How can a binder grip a surface that mixes acidic side chains, greasy patches and bare backbone? The site on this target, a polyketide cyclase/dehydrase/lipid transport protein from Cellulomonas, spreads all three over a helix, a loop and a strand. The binder is a nanobody. Its structures and binding effects are all predictions, as no variant was made or assayed.

Target: MTKPAQTRASLSVGTALPVSRVADLAAKAASSVDDPAGRIRVEARSLNAVSLSVRDHIEGNELLRFDVLIDRALGRTNSRTMITTFTVKGGVSALMPPAKRKVVAFSAYETYMDWFVSGIVGEDPAALVTLVSGE

Starting nanobody: QLQLVESGGGLVQAGGSLRLSCTASGSTYLMGWFRQGPGKEREFVASIVGSMGNTYYVDSVKGRFTISRDNAKNTLYLQMNSLKSEDTAVYYCAALPRYSSDQRLHWGKGTRVTVSS

Co-folded model of the target and the binder:
Amino acid sequence: MTKPAQTRASLSVGTALPVSRVADLAAKAASSVDDPAGRIRVEARSLNAVSLSVRDHIEGNELLRFDVLIDRALGRTNSRTMITTFTVKGGVSALMPPAKRKVVAFSAYETYMDWFVSGIVGEDPAALVTLVSGE
Amino acid sequence: QLQLVESGGGLVQAGGSLRLSCTASGSTYLMGWFRQGPGKEREFVASIVGSMGNTYYVDSVKGRFTISRDNAKNTLYLQMNSLKSEDTAVYYCAALPRYSSDQRLHWGKGTRVTVSS
């Protein structure tokens, strides 16, 4: 296994909210993140994905990229977050076994997932939520 | 099953303060407060999520209400200041368990808050 376990971290949500509203909430969650690692930018939106990046505060360099994948089936909207591009932290982290290595700006991704799920649950308290930790 | 027990509701004058508490029987990923006012649907008030404790509030309570938690006691708090008559409601604690096959919000029985002028 060549990837850090953190890259498996994911939030999955099943909700009665329409696709467009879930996409809106996914984009809105980006503006709510105030993280030491950086801020989140919405890079692209399509019918079934919102693509996001974590940008450092100083020069706006991309530290991490992730998607919110969205589909509709059987009257429910399903979404799942997924890290798509990452950098492994240097130093002591890089010396660990591959699965134990740490992803740059992972805390911003965690904070994003927290805001996104809060938004969904706030509008749909019956939403089904699955959190896979990267640990 | 995760169980949630609220306390701290009561009668208070407009402009006053109350603190609600909710104790969970186990570890949670998300805890929050919802409320249901007379003749209204249940609405979201505030939540606290994840290990870092990020908070989210409905606009009508921002600056007046503060959500916090004590992870050692599995207890959620809602400090309500500058209370208004429109804050009159039954307040419900809600939570998602951290480790459970049941992925739905769990609910307390509620605690009544009445704000009089």

Residues are numbered sequentially along each chain, not by an antibody scheme. Each trial mutates the parent sequence, meaning the best nanobody so far.

What does V49->H/Q103->N do, given that V49 rests against target D114 and Q103 hydrogen-bonds to target V129 and T130? The pair comes out behind in the prediction. No reliable bound arrangement emerges, and neither mutation can be blamed alone.

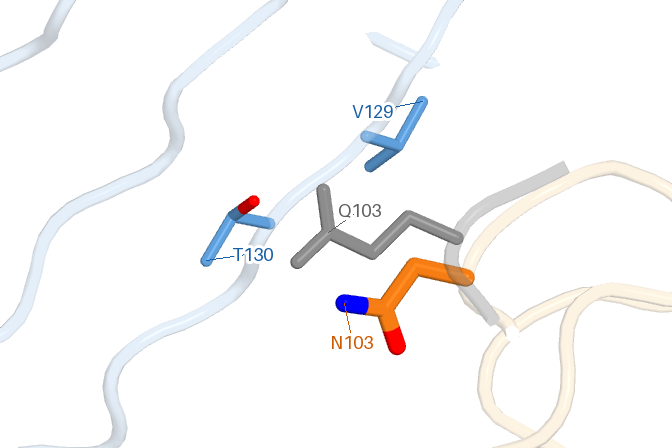
Q103->N overlaid on the parent's pose near target V129 and T130, with the old side chain gray, the new orange and target residues blue. In every panel, a dashed line is a polar contact in that particular model; a bond that most other predictions lack is treated as absent in the text.

Binder N54 hydrogen-bonds to target D114, so how does N54->G fare? The predicted effect is negative. The nanobody's placement becomes uncertain, perhaps because glycine loosens its loop.

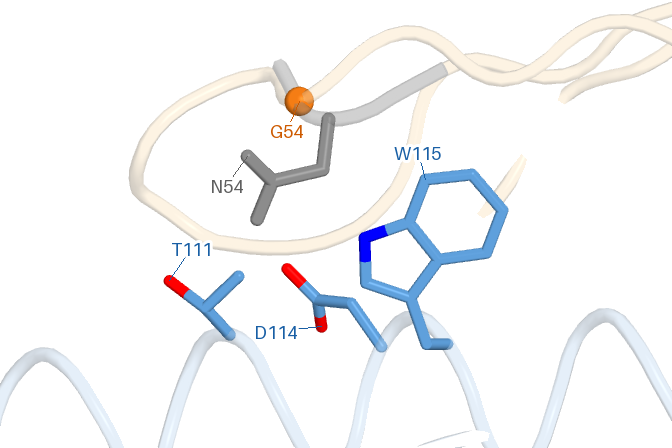
N54->G beside target T111, D114 and W115.

What about N54->S, at the same bond to target D114? It is predicted to be harmless, and the parent sequence stays. Serine lies against target W115 instead, suggesting that another contact can substitute for the bond.

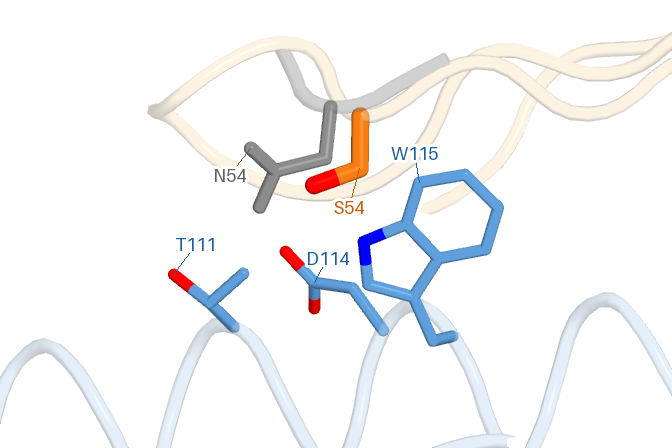
N54->S beside target T111, D114 and W115.

Binder D102 has no stable contact with the target. What follows from D102->F? It comes out far ahead in the prediction and joins the parent sequence. F102 lies against target L128, and its backbone bonds to target V129 and T130. Binder R104 gains a bond to target A126, while binder Q103 and L105 shed some contacts. Covering a leucine with a nonpolar ring, in place of a charge, probably helps seat this loop along the strand.

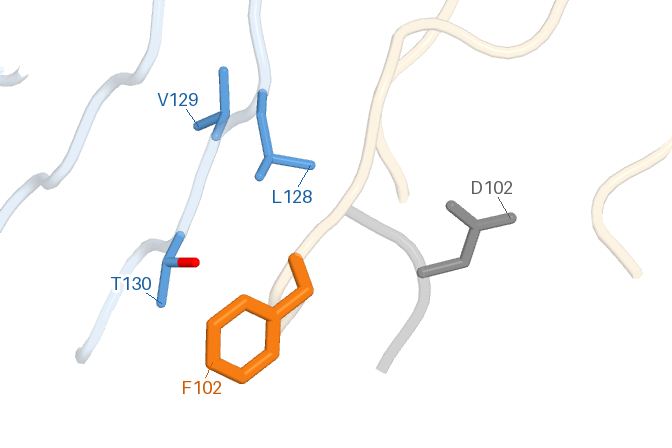
D102->F near target L128, V129 and T130, with the old binder overlaid on the new pose.

What happens with G50->H, where glycine only grazes target D114? The mutation is predicted to be harmful. Histidine finds no lasting partner, although binder S51 gains a bond to target D114. The contacts leave this result unexplained.

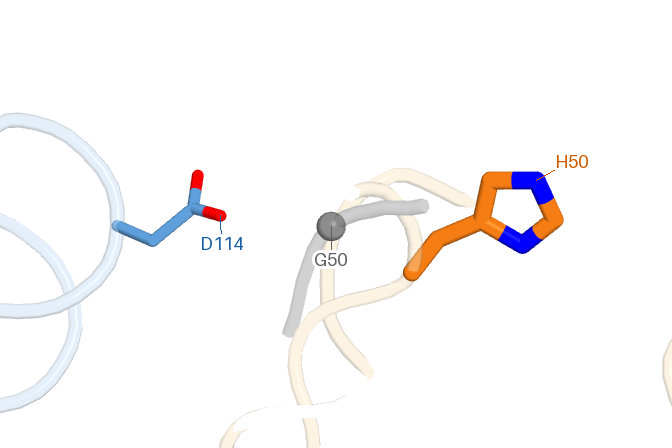
G50->H near target D114.

Binder Y29 hydrogen-bonds to target D114 and leans on target V117 and L131. How does Y29->F compare? It comes out behind in the prediction. The ring keeps both nonpolar contacts but loses the aspartate, which points to a useful role for the hydroxyl.

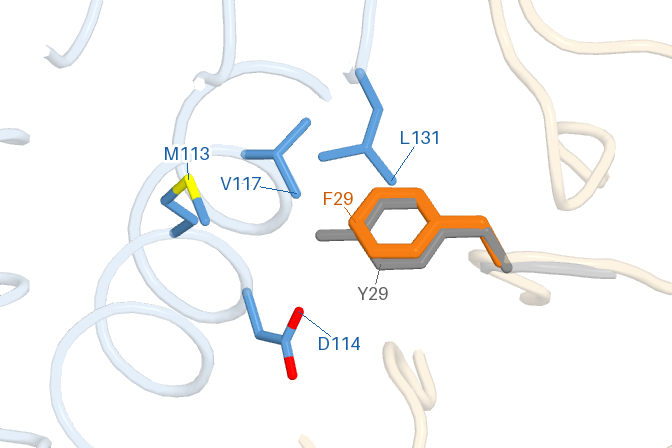
Y29->F among target M113, D114, V117 and L131.

And if Y29->L offers those same partners a branched side chain? The predicted effect is strongly negative, with no dependable placement of the nanobody. Since leucine fares worse than phenylalanine, the ring probably matters as well as the hydroxyl.

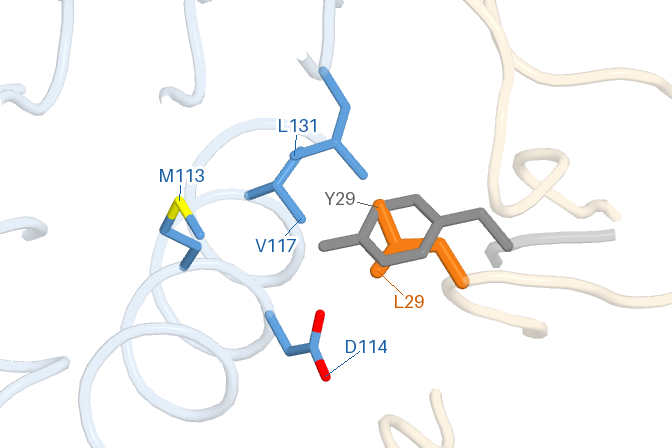
Y29->L among target M113, D114, V117 and L131.

Binder R104 touches target L128 and bonds to the backbone of target A126, but lies near the like charge of target R76. What does R104->G bring? It is predicted to be harmful. Glycine merely brushes target A127 and L128, so the lost contacts seem to outweigh any relief from repulsion.

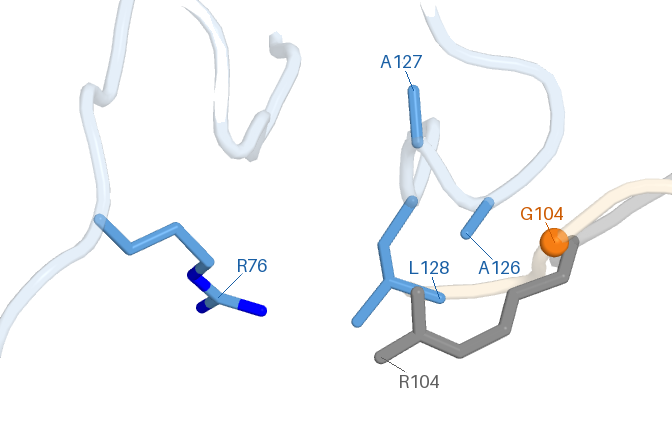
R104->G near target R76, A126, A127 and L128.

Binder Q103 now bonds to target V129 backbone to backbone. Does Q103->G make a difference? It comes out behind in the prediction. That bond survives, but binder F102 loses its bond to target T130, possibly because glycine makes the segment more mobile.

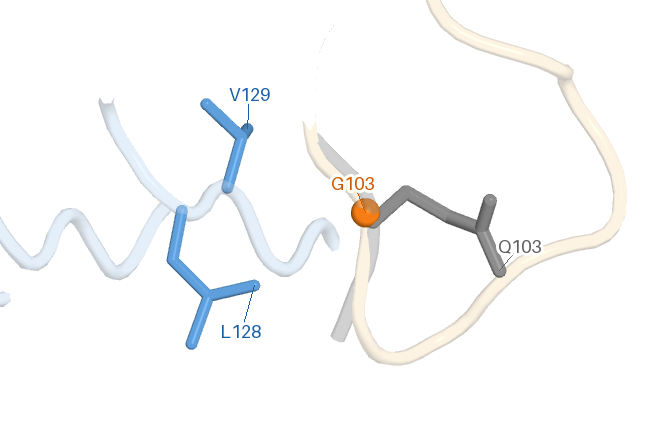
Q103->G beside target L128 and V129.

How does R104->I fare, putting a nonpolar group where arginine meets target A126 and L128? The predicted effect is negative. Isoleucine retains only the leucine contact, and binder F102 loses its backbone bond to target V129. Branching near the backbone may disturb the pairing.

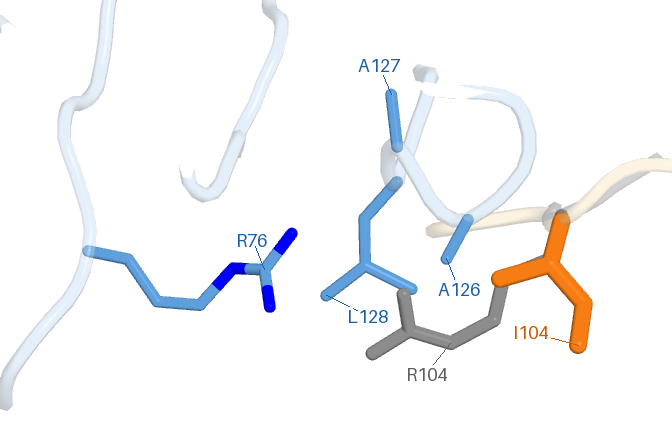
R104->I near target R76, A126, A127 and L128.

Binder L105 sits against target P125. What comes of L105->V? It is predicted to be very harmful, and no trustworthy complex is modelled. The shorter valine may fail to reach the proline.

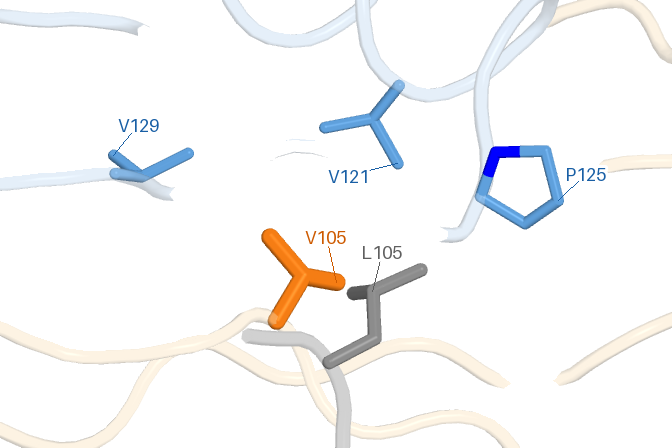
L105->V near target V121, P125 and V129.

What of L96->P, at a leucine that touches target V129? This comes out far behind in the prediction, with the binding geometry unresolved. Proline removes a backbone NH and restricts the chain, so it may distort the loop besides giving up the leucine's contact.

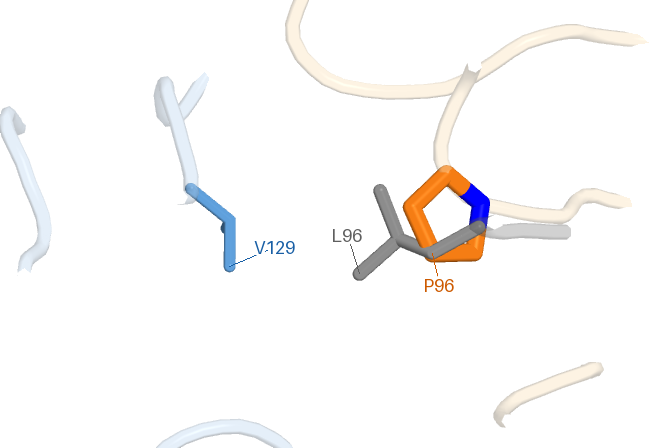
L96->P overlaid on the parent's pose near target V129.

Binder S100 pairs its backbone with that of target L131. What does S100->A change? It is predicted to be helpful and enters the parent sequence. The backbone bond remains, and binder F34 gains contact with target G122. A less polar side chain may suit this spot, though the contacts offer no clear cause.

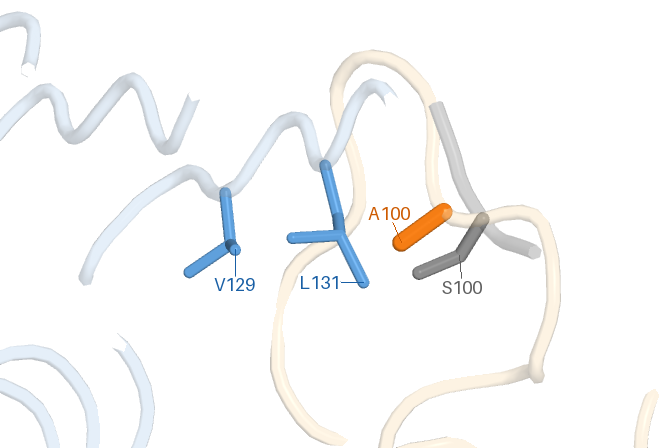
S100->A beside target V129 and L131.

Binder L30 only skims target V117, S118 and V121. How does L30->Q turn out? The predicted effect is strongly negative. Glutamine bonds to the backbone of target D114, but binder N54 and Y56 lose their contacts with that residue, and binder F34 leaves target G122. Accommodating a polar group here may shift the nanobody on the helix.

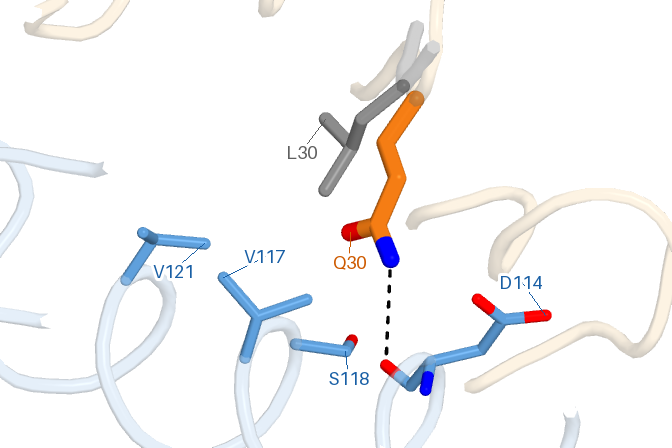
L30->Q near target D114, V117, S118 and V121.

What results from S101->T/R104->A, when S101 grazes target V129 and T130, and R104 engages target A126 and L128? The pair comes out level in the prediction and is not carried forward. Threonine remains peripheral, while alanine still rests on target A126. Glycine and isoleucine lacked that contact, which may explain the difference, although compensation by threonine is possible.

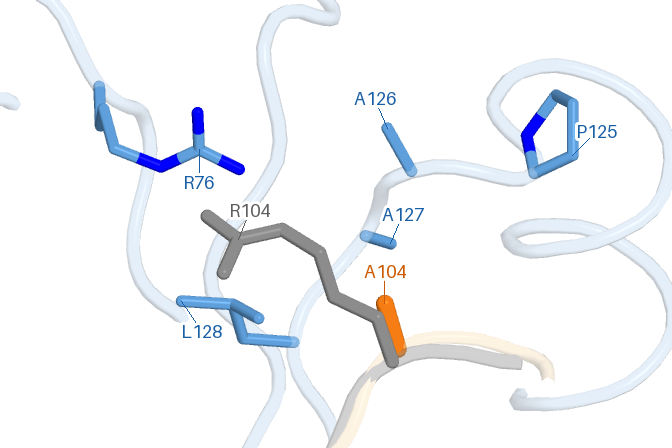
R104->A near target R76, P125, A126, A127 and L128.

Binder G50 hardly reaches target D114, and binder M52 has no consistent partner. What does G50->S/M52->R do? The predicted effect is positive, and both mutations pass into the parent sequence. R52 forms salt bridges with target E110 and D114, S50 makes no lasting contact, and binder N54 loses its bond to target D114. Charge pairing is the likely benefit, but neither mutation is tried alone.

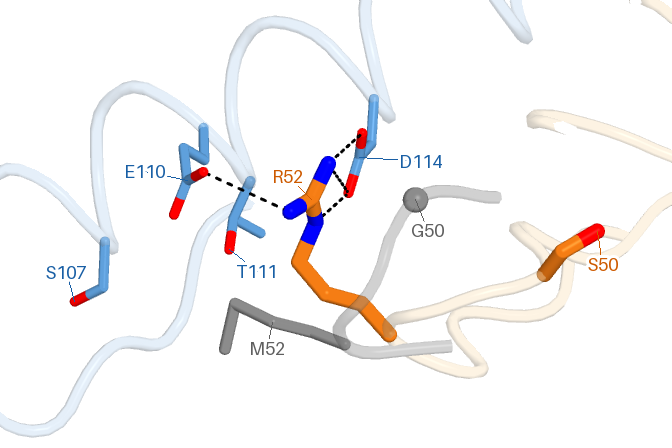
G50->S/M52->R near target S107, E110, T111 and D114.

What about Y29->R/Y56->E, given that Y29 engages target D114, V117 and L131, while Y56 lies on target W115 and S118? The pair is predicted to be very harmful. R29 forms a salt bridge with target D114, and E56 with target K28, yet they lose target V117 and S118, respectively, and binder R52 loses both its bridges. The new charge pairs apparently cannot repay those losses.

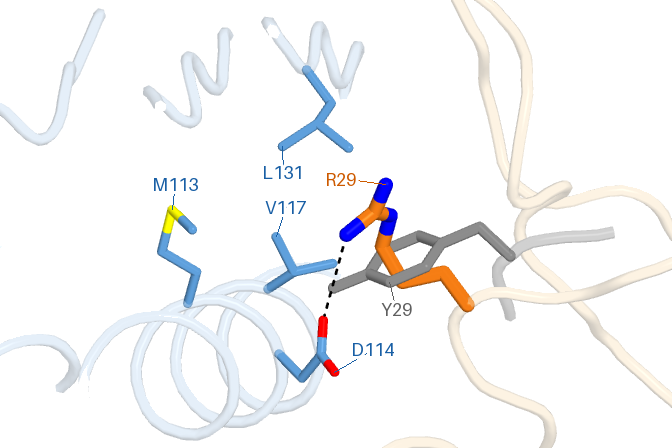
Y29->R among target M113, D114, V117 and L131.

How does Q103->G/R104->G fare, where Q103 pairs with target V129 and R104 holds target A126 and L128? It comes out far behind in the prediction. G103 keeps the backbone bond, but G104 scarcely meets the target. Each glycine was unfavorable alone, and together they probably leave the loop too flexible.

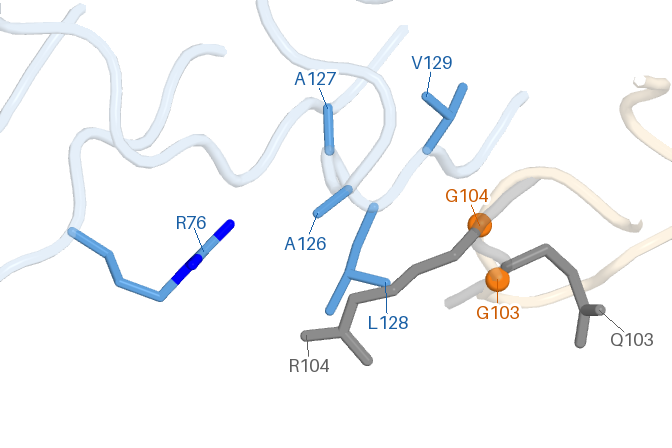
Q103->G/R104->G near target R76, A126, A127, L128 and V129.

The best design overall carries G50->S/M52->R/S100->A/D102->F. It comes out far ahead of the start in the prediction, with a confidently modelled interface.

Final nanobody: QLQLVESGGGLVQAGGSLRLSCTASGSTYLMGWFRQGPGKEREFVASIVSSRGNTYYVDSVKGRFTISRDNAKNTLYLQMNSLKSEDTAVYYCAALPRYASFQRLHWGKGTRVTVSS

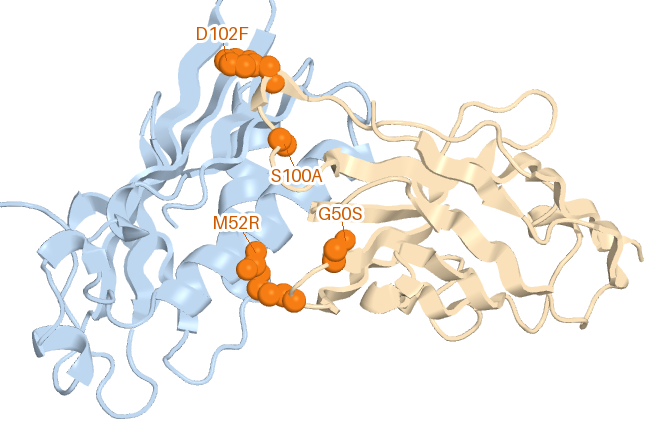
The final complex, with the target pale blue, the binder pale orange and side chains that differ from the start as orange spheres.

Along the target's strand, the predictions favor backbone pairing from binder A100, F102 and Q103 to target V129 through L131, with an aromatic ring at binder position 102 covering target L128. They also favor nonpolar bulk nearby: binder L96 on target V129, and binder F34, L105 and W107 around target P125. On the helix, they favor tyrosine at binder position 29 for both ring and hydroxyl. Less certainly, they favor binder Y56 against target W115, and binder R52 facing the acidic target E110 and D114.

The changes to avoid, by these predictions, are glycine at binder positions 54, 103 and 104, histidine at 50, isoleucine at 104, proline at 96, valine at 105 and glutamine at 30. A new hydrogen bond or salt bridge need not improve predicted binding when it comes at the cost of the surrounding fit.